The starting design is a nanobody modelled against a bacterial PIN domain-containing protein. It lies side-on across the target's helices and neighbouring loops, using its framework as well as its three CDR loops.

Target sequence: MEFLVDSSVWVALFLDFDTQHEKAARAISHINGPIFTPYCVIVEVATVLAYKHSKAQADAFLGYLSENRDIALIENVIEEEIMFYRSITKNVSFTDSSLIFLAKKLDARLITFDLELARIAKSM

Starting design: EVQLVESGGGQVETGGSLRLSCQASGSVTRFSNSAWFRQRPGKEREFVATILGSGGFTTYGSSVKGRFTISRDNAKSTVYLQMNSLKPEDTAVYYCYANINGRDSWGQGTQVTVSS

A model of the two together, with the target as the first chain:
């Protein structure tokens, strides 16, 4: 089983004051397969961690990604992702839309705490 | 088949320390995410600490942060929980979890009892 993890889940994991921190820690600790991690997730998470916490915490996230054999860093497919986003009428972020698209393209399970996002990903 | 064997539990007075160990047995080809959970009397199993992958990222539940330290020895396929400044509310059965060979593995649990 392959996985994609929503940016907000990564952020909650790396911010121990986040109200969903323990939920994120439990969810990530139970992942038992490769985690596809596109560049858009890396940018969003590292930027949020640097702004909300510190550069050191963003460095910890980036270090975790580069050192963990379970992480598969992947490129975004920008033109396809733009076309997919423009086809969605729901009010979602571009990053969330890209994750839905990539989850379907890669046949990967999307890990998110957003029930609507998870429902959209599964229905497609 | 891989089994997780916990040790180091027992009884200790308030303010004391214990070190839990959890060793993977059998043919270990991949030893990934590890965690400790606990079940306090009459409560649901709750998150205590995790150490993720080979990157050494660790994090803790709010009730144990600053008092407990998770670590691992990859050569021994072992994860540890150092528990300091123990309180009566830390009394629980402590369960080791690890992702071993791409599968979820749980220990049988070890009792920790903290007396007043």
């Amino acid at each position: 089983m392959e996985f994609l993890v929503d940016s907000s889940v990564w952020v909650a994991l790396f911010l121990d004051f986040d109200t969903q921190h323990e939920k994120a820690a439990r969810a990530i600790s139970h992942i038992n397969g490769p985690i596809f991690t596109p560049y858009c997730v890396i940018v969003e998470v590292a930027t949020v961690l640097a702004y909300k916490h510190s550069k050191a915490q963003a460095d910890a996230f980036l270090g975790y990604l580069s050192e963990n054999r379970d992480i598969a860093l992947i490129e975004n497919v920008i033109e396809e992702e733009i076309m997919f986003y423009r086809s969605i009428t729901k009010n979602v972020s571009f990053t969330d839309s890209s994750l839905i698209f990539l989850a379907k393209k890669l046949d990967a399970r999307l890990i998110t705490f957003d029930l609507e996002l998870a429902r959209i990903a599964k229905s497609m | 088949e891989v089994q997780l064997v916990e040790s180091g539990g027992g009884q200790v007075e308030t303010g004391g320390s214990l070190r839990l160990s959890c060793q993977a047995s059998g043919s270990v080809t991949r030893f990934s995410n590890s965690a400790w959970f606990r079940q306090r009397p009459g409560k649901e199993r709750e998150f205590v600490a995790t150490i993720l992958g080979s990157g050494g990222f660790t994090t803790y539940g709010s009730s144990v942060k600053g008092r407990f330290t998770i670590s691992r020895d990859n050569a021994k396929s072992t994860v540890y929980l150092q528990m300091n400044s123990l309180k009566p509310e830390d009394t629980a059965v402590y369960y080791c979890y690890a992702n071993i060979n791409g599968r979820d593995s749980w220990g049988q649990g070890t009792q920790v009892t903290v007396s007043s």

Residues are numbered sequentially along each chain, not by an antibody scheme. All structures and binding outcomes here are computed, not measured in the lab.

The binder's CDR1 residues Arg30 and Ser32 engage target Asp70, while its Asn33 hydrogen-bonds to the backbone of target Ile28. In CDR2, Leu52 and Phe57 cover a largely hydrophobic patch that includes target Leu13, Phe14, Ile28 and Tyr64. CDR3 meets target residues 29 to 32, and the framework rests along the helix bearing target Glu22 and Arg26. Every change below is in the binder, and each design is compared with the current lead, initially the starting design.

Q: What does Arg30Leu + Ser32Asn + Asn33Asp + Gly55Val do?

A: Predicted binding is greatly reduced, and the starting design stays the lead. No reliable pose emerges. Leucine cannot keep Arg30's salt bridge to target Asp70, and Asp33 brings negative charge near that acid, but neither effect is isolated.

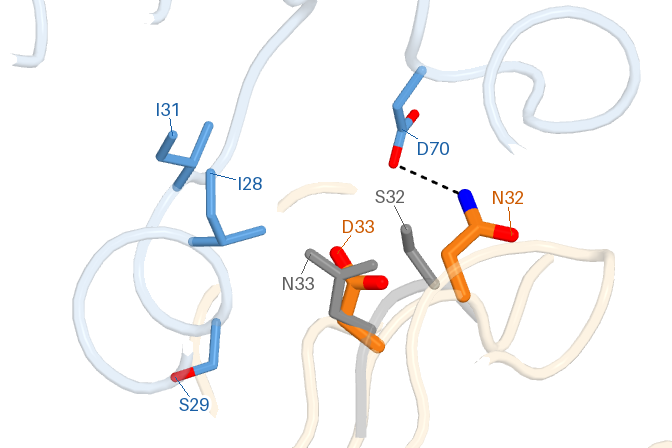
Asn33Asp and Ser32Asn near target Ile28, Ser29, Ile31 and Asp70, with old side chains gray, new ones orange and target residues blue. Only one of the repeated predictions is pictured each time, with dashes for its possible hydrogen bonds; the description keeps to bonds found in a majority of the models.

Q: How does Ser32Gln fare?

A: Predicted binding is improved, and this becomes the current lead. Serine hydrogen-bonded to target Asp70. Glutamine packs against target Asn32 and Asp70 and bonds to the backbone of Ile31 and Gly33. Its longer reach into this loop seems to outweigh contacts lost at binder Tyr97, Asn99 and Trp106.

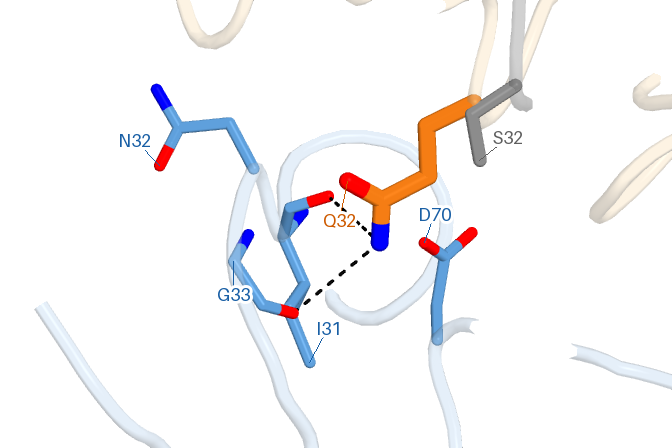
Ser32Gln beside target Ile31, Asn32, Gly33 and Asp70.

Q: What about Gln32Asn + Leu52Ile + Tyr97Asp + Arg103Thr?

A: The modelled interaction gets much weaker, so the lead stands. With no dependable pose, causes are guesses: Asn32 shortens the binder's reach into the loop, and Asp97 removes a ring that lay against target His30.

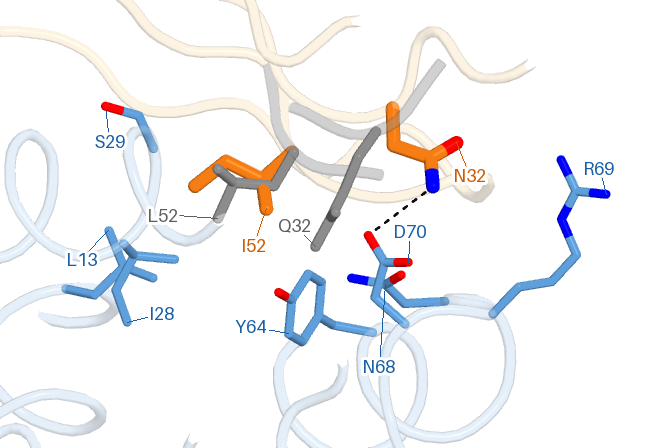
Leu52Ile and Gln32Asn with target Ile28, Ser29, Tyr64 and Asp70.

Q: What follows from Gln32His + Gly53Ala + Gly55Ala + Asn99Lys?

A: Expected affinity falls sharply, and the set is dropped. The binder finds no settled position. Gln32 and Asn99 both touched target Asn32, and their replacements may fit that loop poorly. Losing the glycines could also strain CDR2.

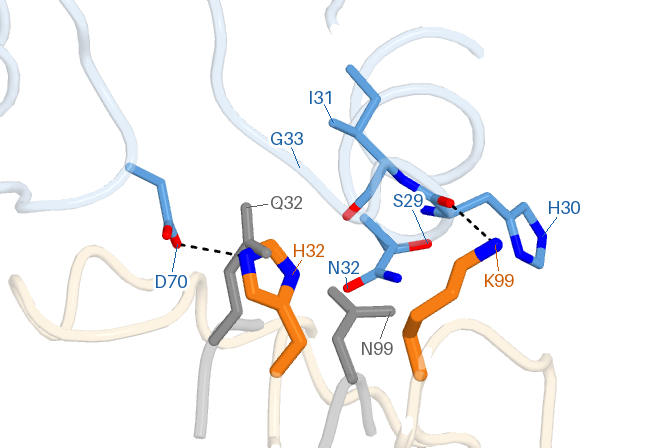
Gln32His and Asn99Lys near target residues Ser29 to Gly33.

Q: How does Ala35Asp + Leu52Gln + Tyr97Ser + Asp104Thr compare?

A: Predicted binding is far weaker, leaving the lead in place. The pose is uncertain. Leu52 sat against target Ile28, Ser29 and Tyr64, a mostly nonpolar setting that may not suit glutamine, while Ser97 gives up the ring beside target His30.

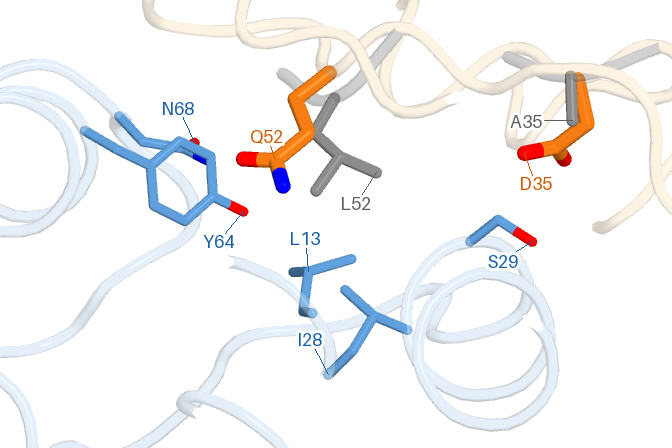
Leu52Gln and Ala35Asp, overlaid on the earlier pose, with target Ile28, Ser29 and Tyr64.

Q: What happens with Thr50Asp + Gly53Lys + Thr59Asp + Tyr97Ser?

A: These changes are expected to reduce affinity greatly and are not kept. No convincing complex forms. Thr50 grazed target Ala25 and Ser29, and Thr59 bonded to target His21. Burying acids against this helix could be costly, though the other changes may contribute.

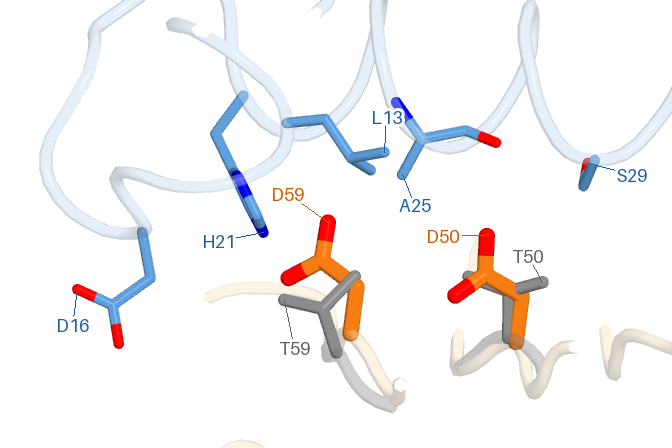
Thr59Asp and Thr50Asp, overlaid on the earlier pose, with target His21, Ala25 and Ser29.

Q: And Arg30Lys + Leu52Phe + Phe57Tyr + Thr59Ser?

A: Predicted binding is greatly reduced, and the lead holds. Each swap looks conservative, yet together they leave no trustworthy pose. Larger side chains at binder positions 52 and 57 may crowd the patch around target Leu13, Phe14 and Tyr64.

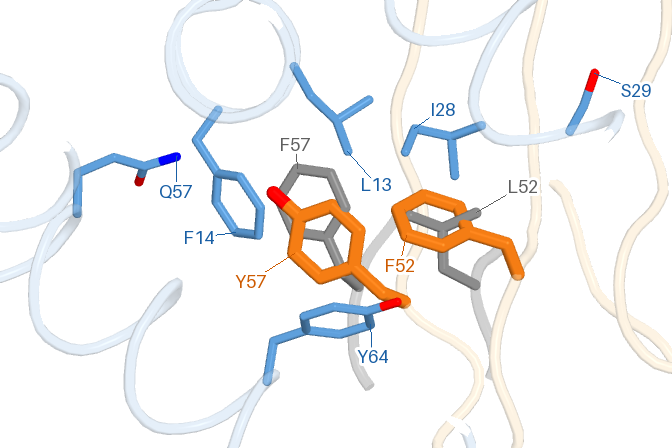
Phe57Tyr and Leu52Phe at target Leu13, Phe14, Ile28 and Tyr64.

Q: What does Asp104Gln do?

A: It is expected to enhance affinity and is carried forward. In CDR3, aspartate hydrogen-bonded to target Asn32. Glutamine packs on that residue and reaches the backbone of target His30, plausibly because it is longer and can donate hydrogen bonds. Binder Asn99 gains backbone bonds to target Ser29 and Ile31, while binder Gln32 trades its backbone bonds for one to target Asp70.

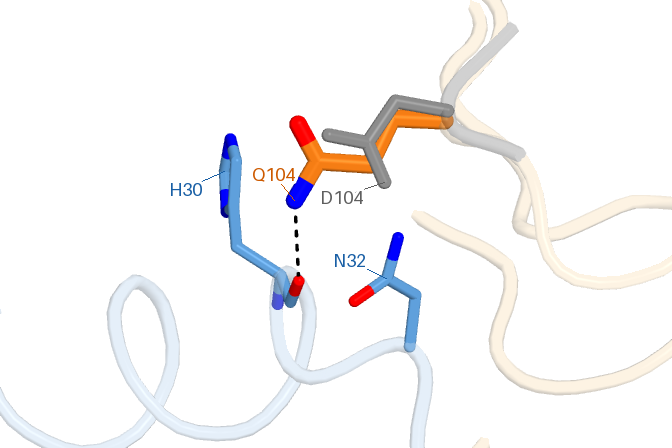
Asp104Gln beside target His30 and Asn32.

Q: How does Gly53Asn + Phe57His + Asn99Ser + Gln104Met fare?

A: The modelled interaction weakens greatly, and the design is set aside. Its placement is unresolved. Methionine cannot reproduce Gln104's bond to target His30, and histidine is a more polar partner for target Leu13 and Phe14 than Phe57 was.

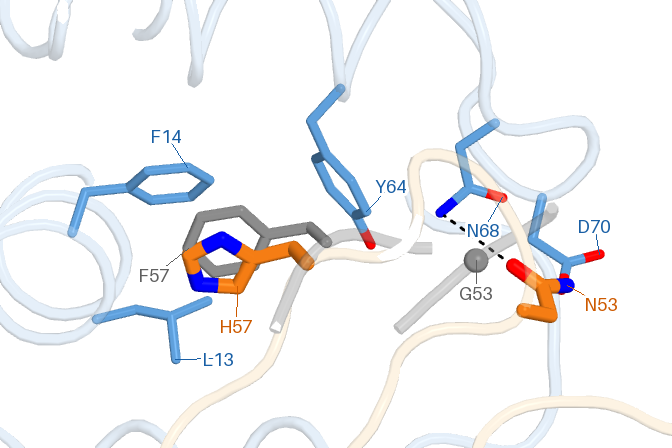
Phe57His and Gly53Asn near target Leu13, Phe14, Tyr64 and Asn68.

Q: What about Ser54Gln?

A: Predicted binding is essentially unchanged, so the lead keeps serine. This CDR2 serine bonded to the backbone of target Glu67. Glutamine instead bonds to the backbone of target Arg69 and packs against it, apparently an even trade.

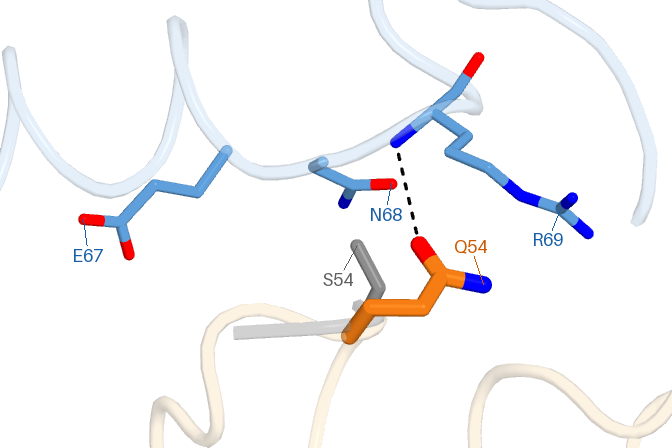
Ser54Gln beside target Glu67, Asn68 and Arg69.

Q: What comes of Asn33Gly + Ala35Asp + Ser54Thr + Gly102Pro?

A: Expected affinity drops steeply, and the lead is retained. No pose can be trusted. Glycine removes the Asn33 side chain that sat at the backbone of target Ile28 and Ile31. Proline may disturb the backbone bond from binder Gly102 to target Asn32.

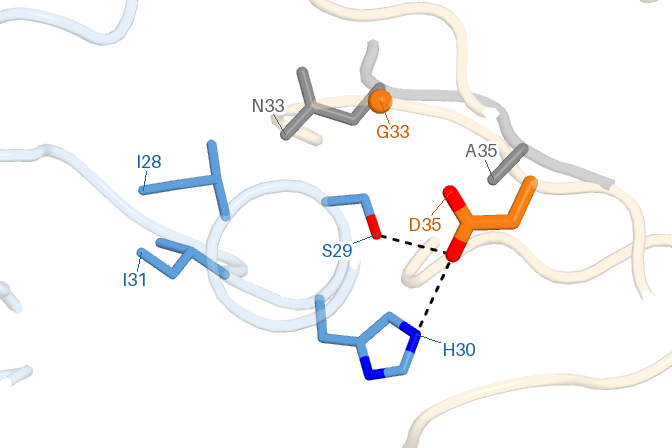
Asn33Gly and Ala35Asp near target residues Ile28 to Ile31.

Q: How does Arg30Tyr + Gln32Tyr + Ser54Glu + Gln104Glu compare?

A: Predicted binding is reduced, and the set is not adopted. Tyr30 replaces the salt bridge to target Asp70 with a hydrogen bond and packing, and Glu54 forms a salt bridge with target Arg69. However, Tyr32 only packs on Asp70, Glu104 loses the bond to target His30, and Gly102 lets go of target Asn32. The lost bonds may outweigh the new charge pair.

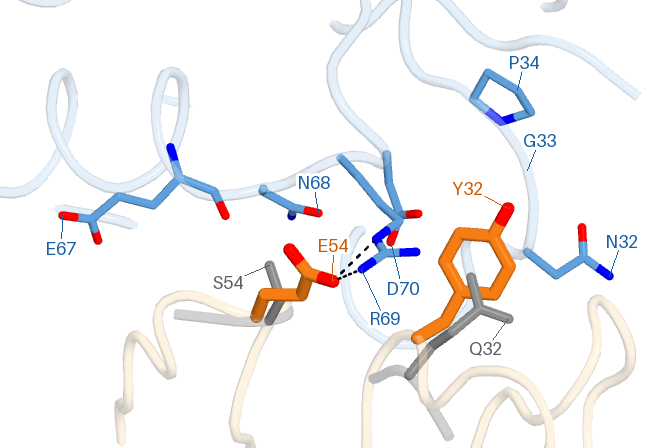
Gln32Tyr and Ser54Glu with target Asn32, Glu67, Arg69 and Asp70.

Q: What happens with Ala35Ser + Leu52Glu + Thr59Val + Gly102Gln?

A: The modelled interaction is much weaker, so nothing is kept. The model gives no firm pose. Glu52 would put a charge against target Leu13 and Ile28, and Val59 lacks threonine's hydroxyl for bonding to target His21. Either could matter.

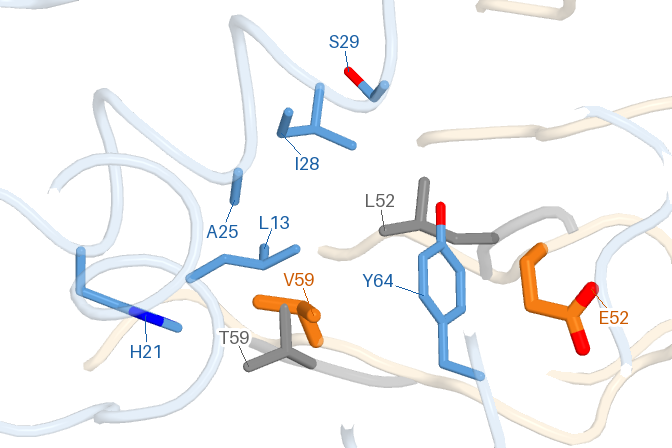
Thr59Val and Leu52Glu, overlaid on the earlier pose, with target Leu13, His21, Ile28 and Tyr64.

Q: What does Arg30Tyr + Ser54Gln + Tyr97Phe + Asn99Ala do?

A: The modelled interaction gets stronger, making this the current lead. Tyr30 exchanges the salt bridge for a hydrogen bond to target Asp70 and, like Gln54, packs on target Arg69. Phe97 keeps a ring against target His30. Ala99 gives up asparagine's backbone bonds but still touches target Asn32, which binder Gln32 now also engages. No single change can take the credit, and Ser54Gln alone made no clear difference.

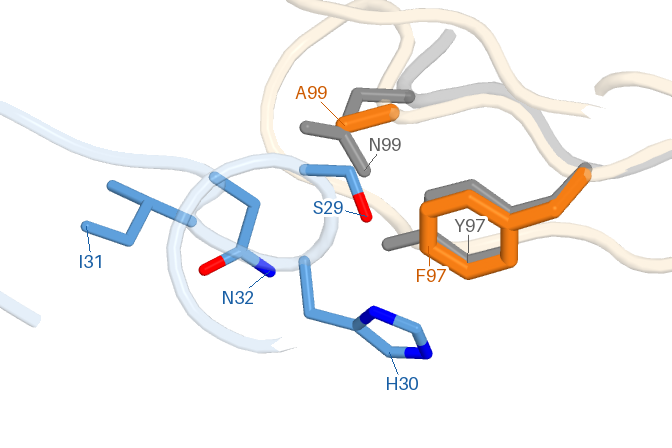
Asn99Ala and Tyr97Phe beside target residues Ser29 to Asn32.

Q: How does Gly53Met fare?

A: Predicted binding is greatly reduced, and glycine stays. It only brushed target Asn68, whereas methionine packs on target Ile35, Tyr64 and Asn68. Yet neighbouring binder Gln54 loses its hold on target Arg69. The added bulk may displace CDR2, so extra contact need not help.

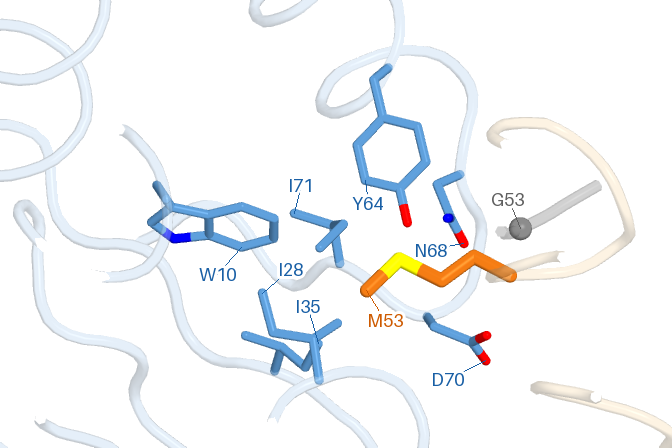
Gly53Met among target Ile35, Tyr64 and Asn68.

Q: And Asn33Leu + Gly55Phe + Phe97Tyr + Arg103His?

A: These are expected to reduce affinity sharply and are discarded. No credible pose remains. Tyr97 was tolerated in earlier leads. Leu33 is more suspect, since its side chain cannot replace asparagine's bonds to the backbone of target Ile28, Ser29 and Ile31. Phe55 also adds bulk near target Glu67.

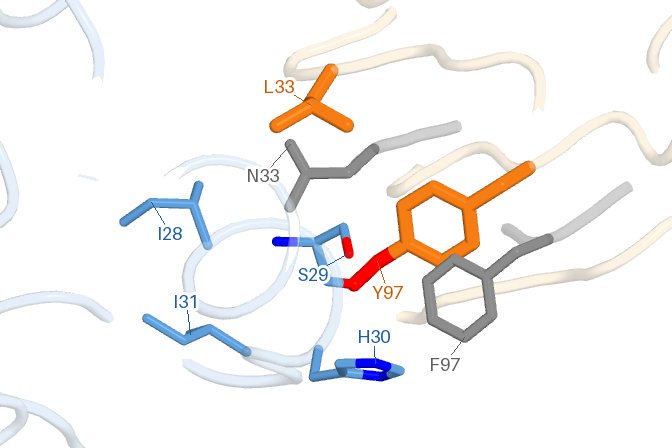
Asn33Leu and Phe97Tyr near target residues Ile28 to Ile31.

Q: What about Phe57Asn?

A: The modelled interaction gets far weaker, and the lead keeps phenylalanine. Its ring covered target Leu13 and Phe14, while asparagine touches target Tyr64 instead. Uncovering that hydrophobic pair is the likely cost.

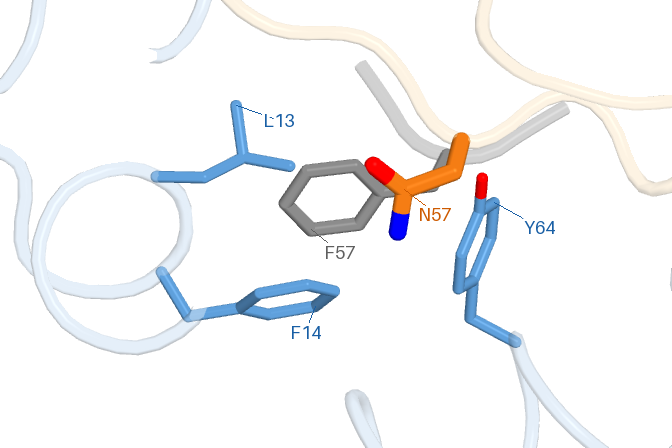
Phe57Asn with target Leu13, Phe14 and Tyr64.

Q: What does Asn33Asp do?

A: Predicted binding is greatly reduced, so asparagine stays. The complex no longer has a reliable pose. Aspartate is nearly the same shape, but it cannot donate hydrogen bonds to the carbonyls around target Ile28, Ser29 and Ile31, and its charge probably repels them.

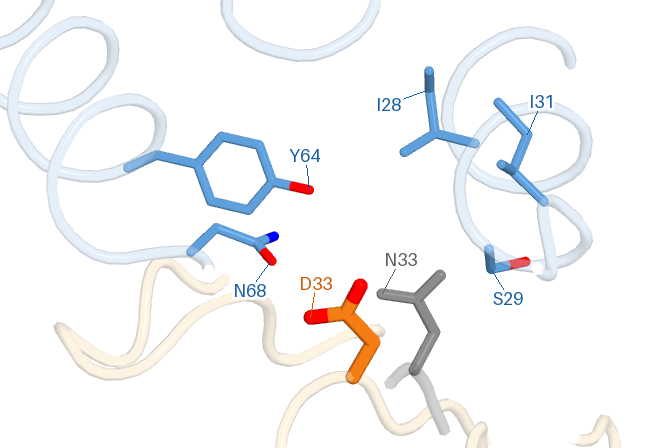
Asn33Asp beside target Ile28, Ser29 and Ile31.

The best design overall carries Arg30Tyr + Ser32Gln + Ser54Gln + Tyr97Phe + Asn99Ala + Asp104Gln. Its predicted binding is far better than at the start, and its interface is modelled with confidence.

Final design: EVQLVESGGGQVETGGSLRLSCQASGSVTYFQNSAWFRQRPGKEREFVATILGQGGFTTYGSSVKGRFTISRDNAKSTVYLQMNSLKPEDTAVYYCFAAINGRQSWGQGTQVTVSS

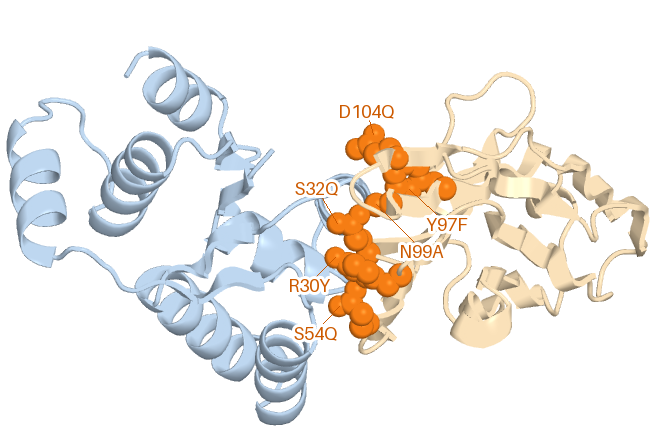
The final complex, with the target pale blue, the binder pale orange and side chains that differ from the start as orange spheres.

Against this target, the predictions favor neutral amides along the stretch from target Ile28 to Asn32. Binder Asn33 bonds to its backbone, and glutamines at binder positions 32 and 104 each improve predicted binding as single changes.

They also favor hydrophobic cover for target Leu13, Phe14 and Ile28, supplied by binder Phe57 and Leu52. The best design has a ring at binder position 97 against target His30, and Tyr30 and Gln54 at the target's Arg69–Asp70 loop, though these positions are less well separated by the designs. Binder Thr59 bonds to target His21, and framework Phe37, Phe47, Ser62 and Lys65 keep their contacts without ever being varied.

The clearest things to avoid are an acid at binder position 33, a bulky side chain in place of Gly53 and a small polar one in place of Phe57. Charged or polar residues at binder positions 35, 50 and 52 also look risky, but they appear only alongside other changes.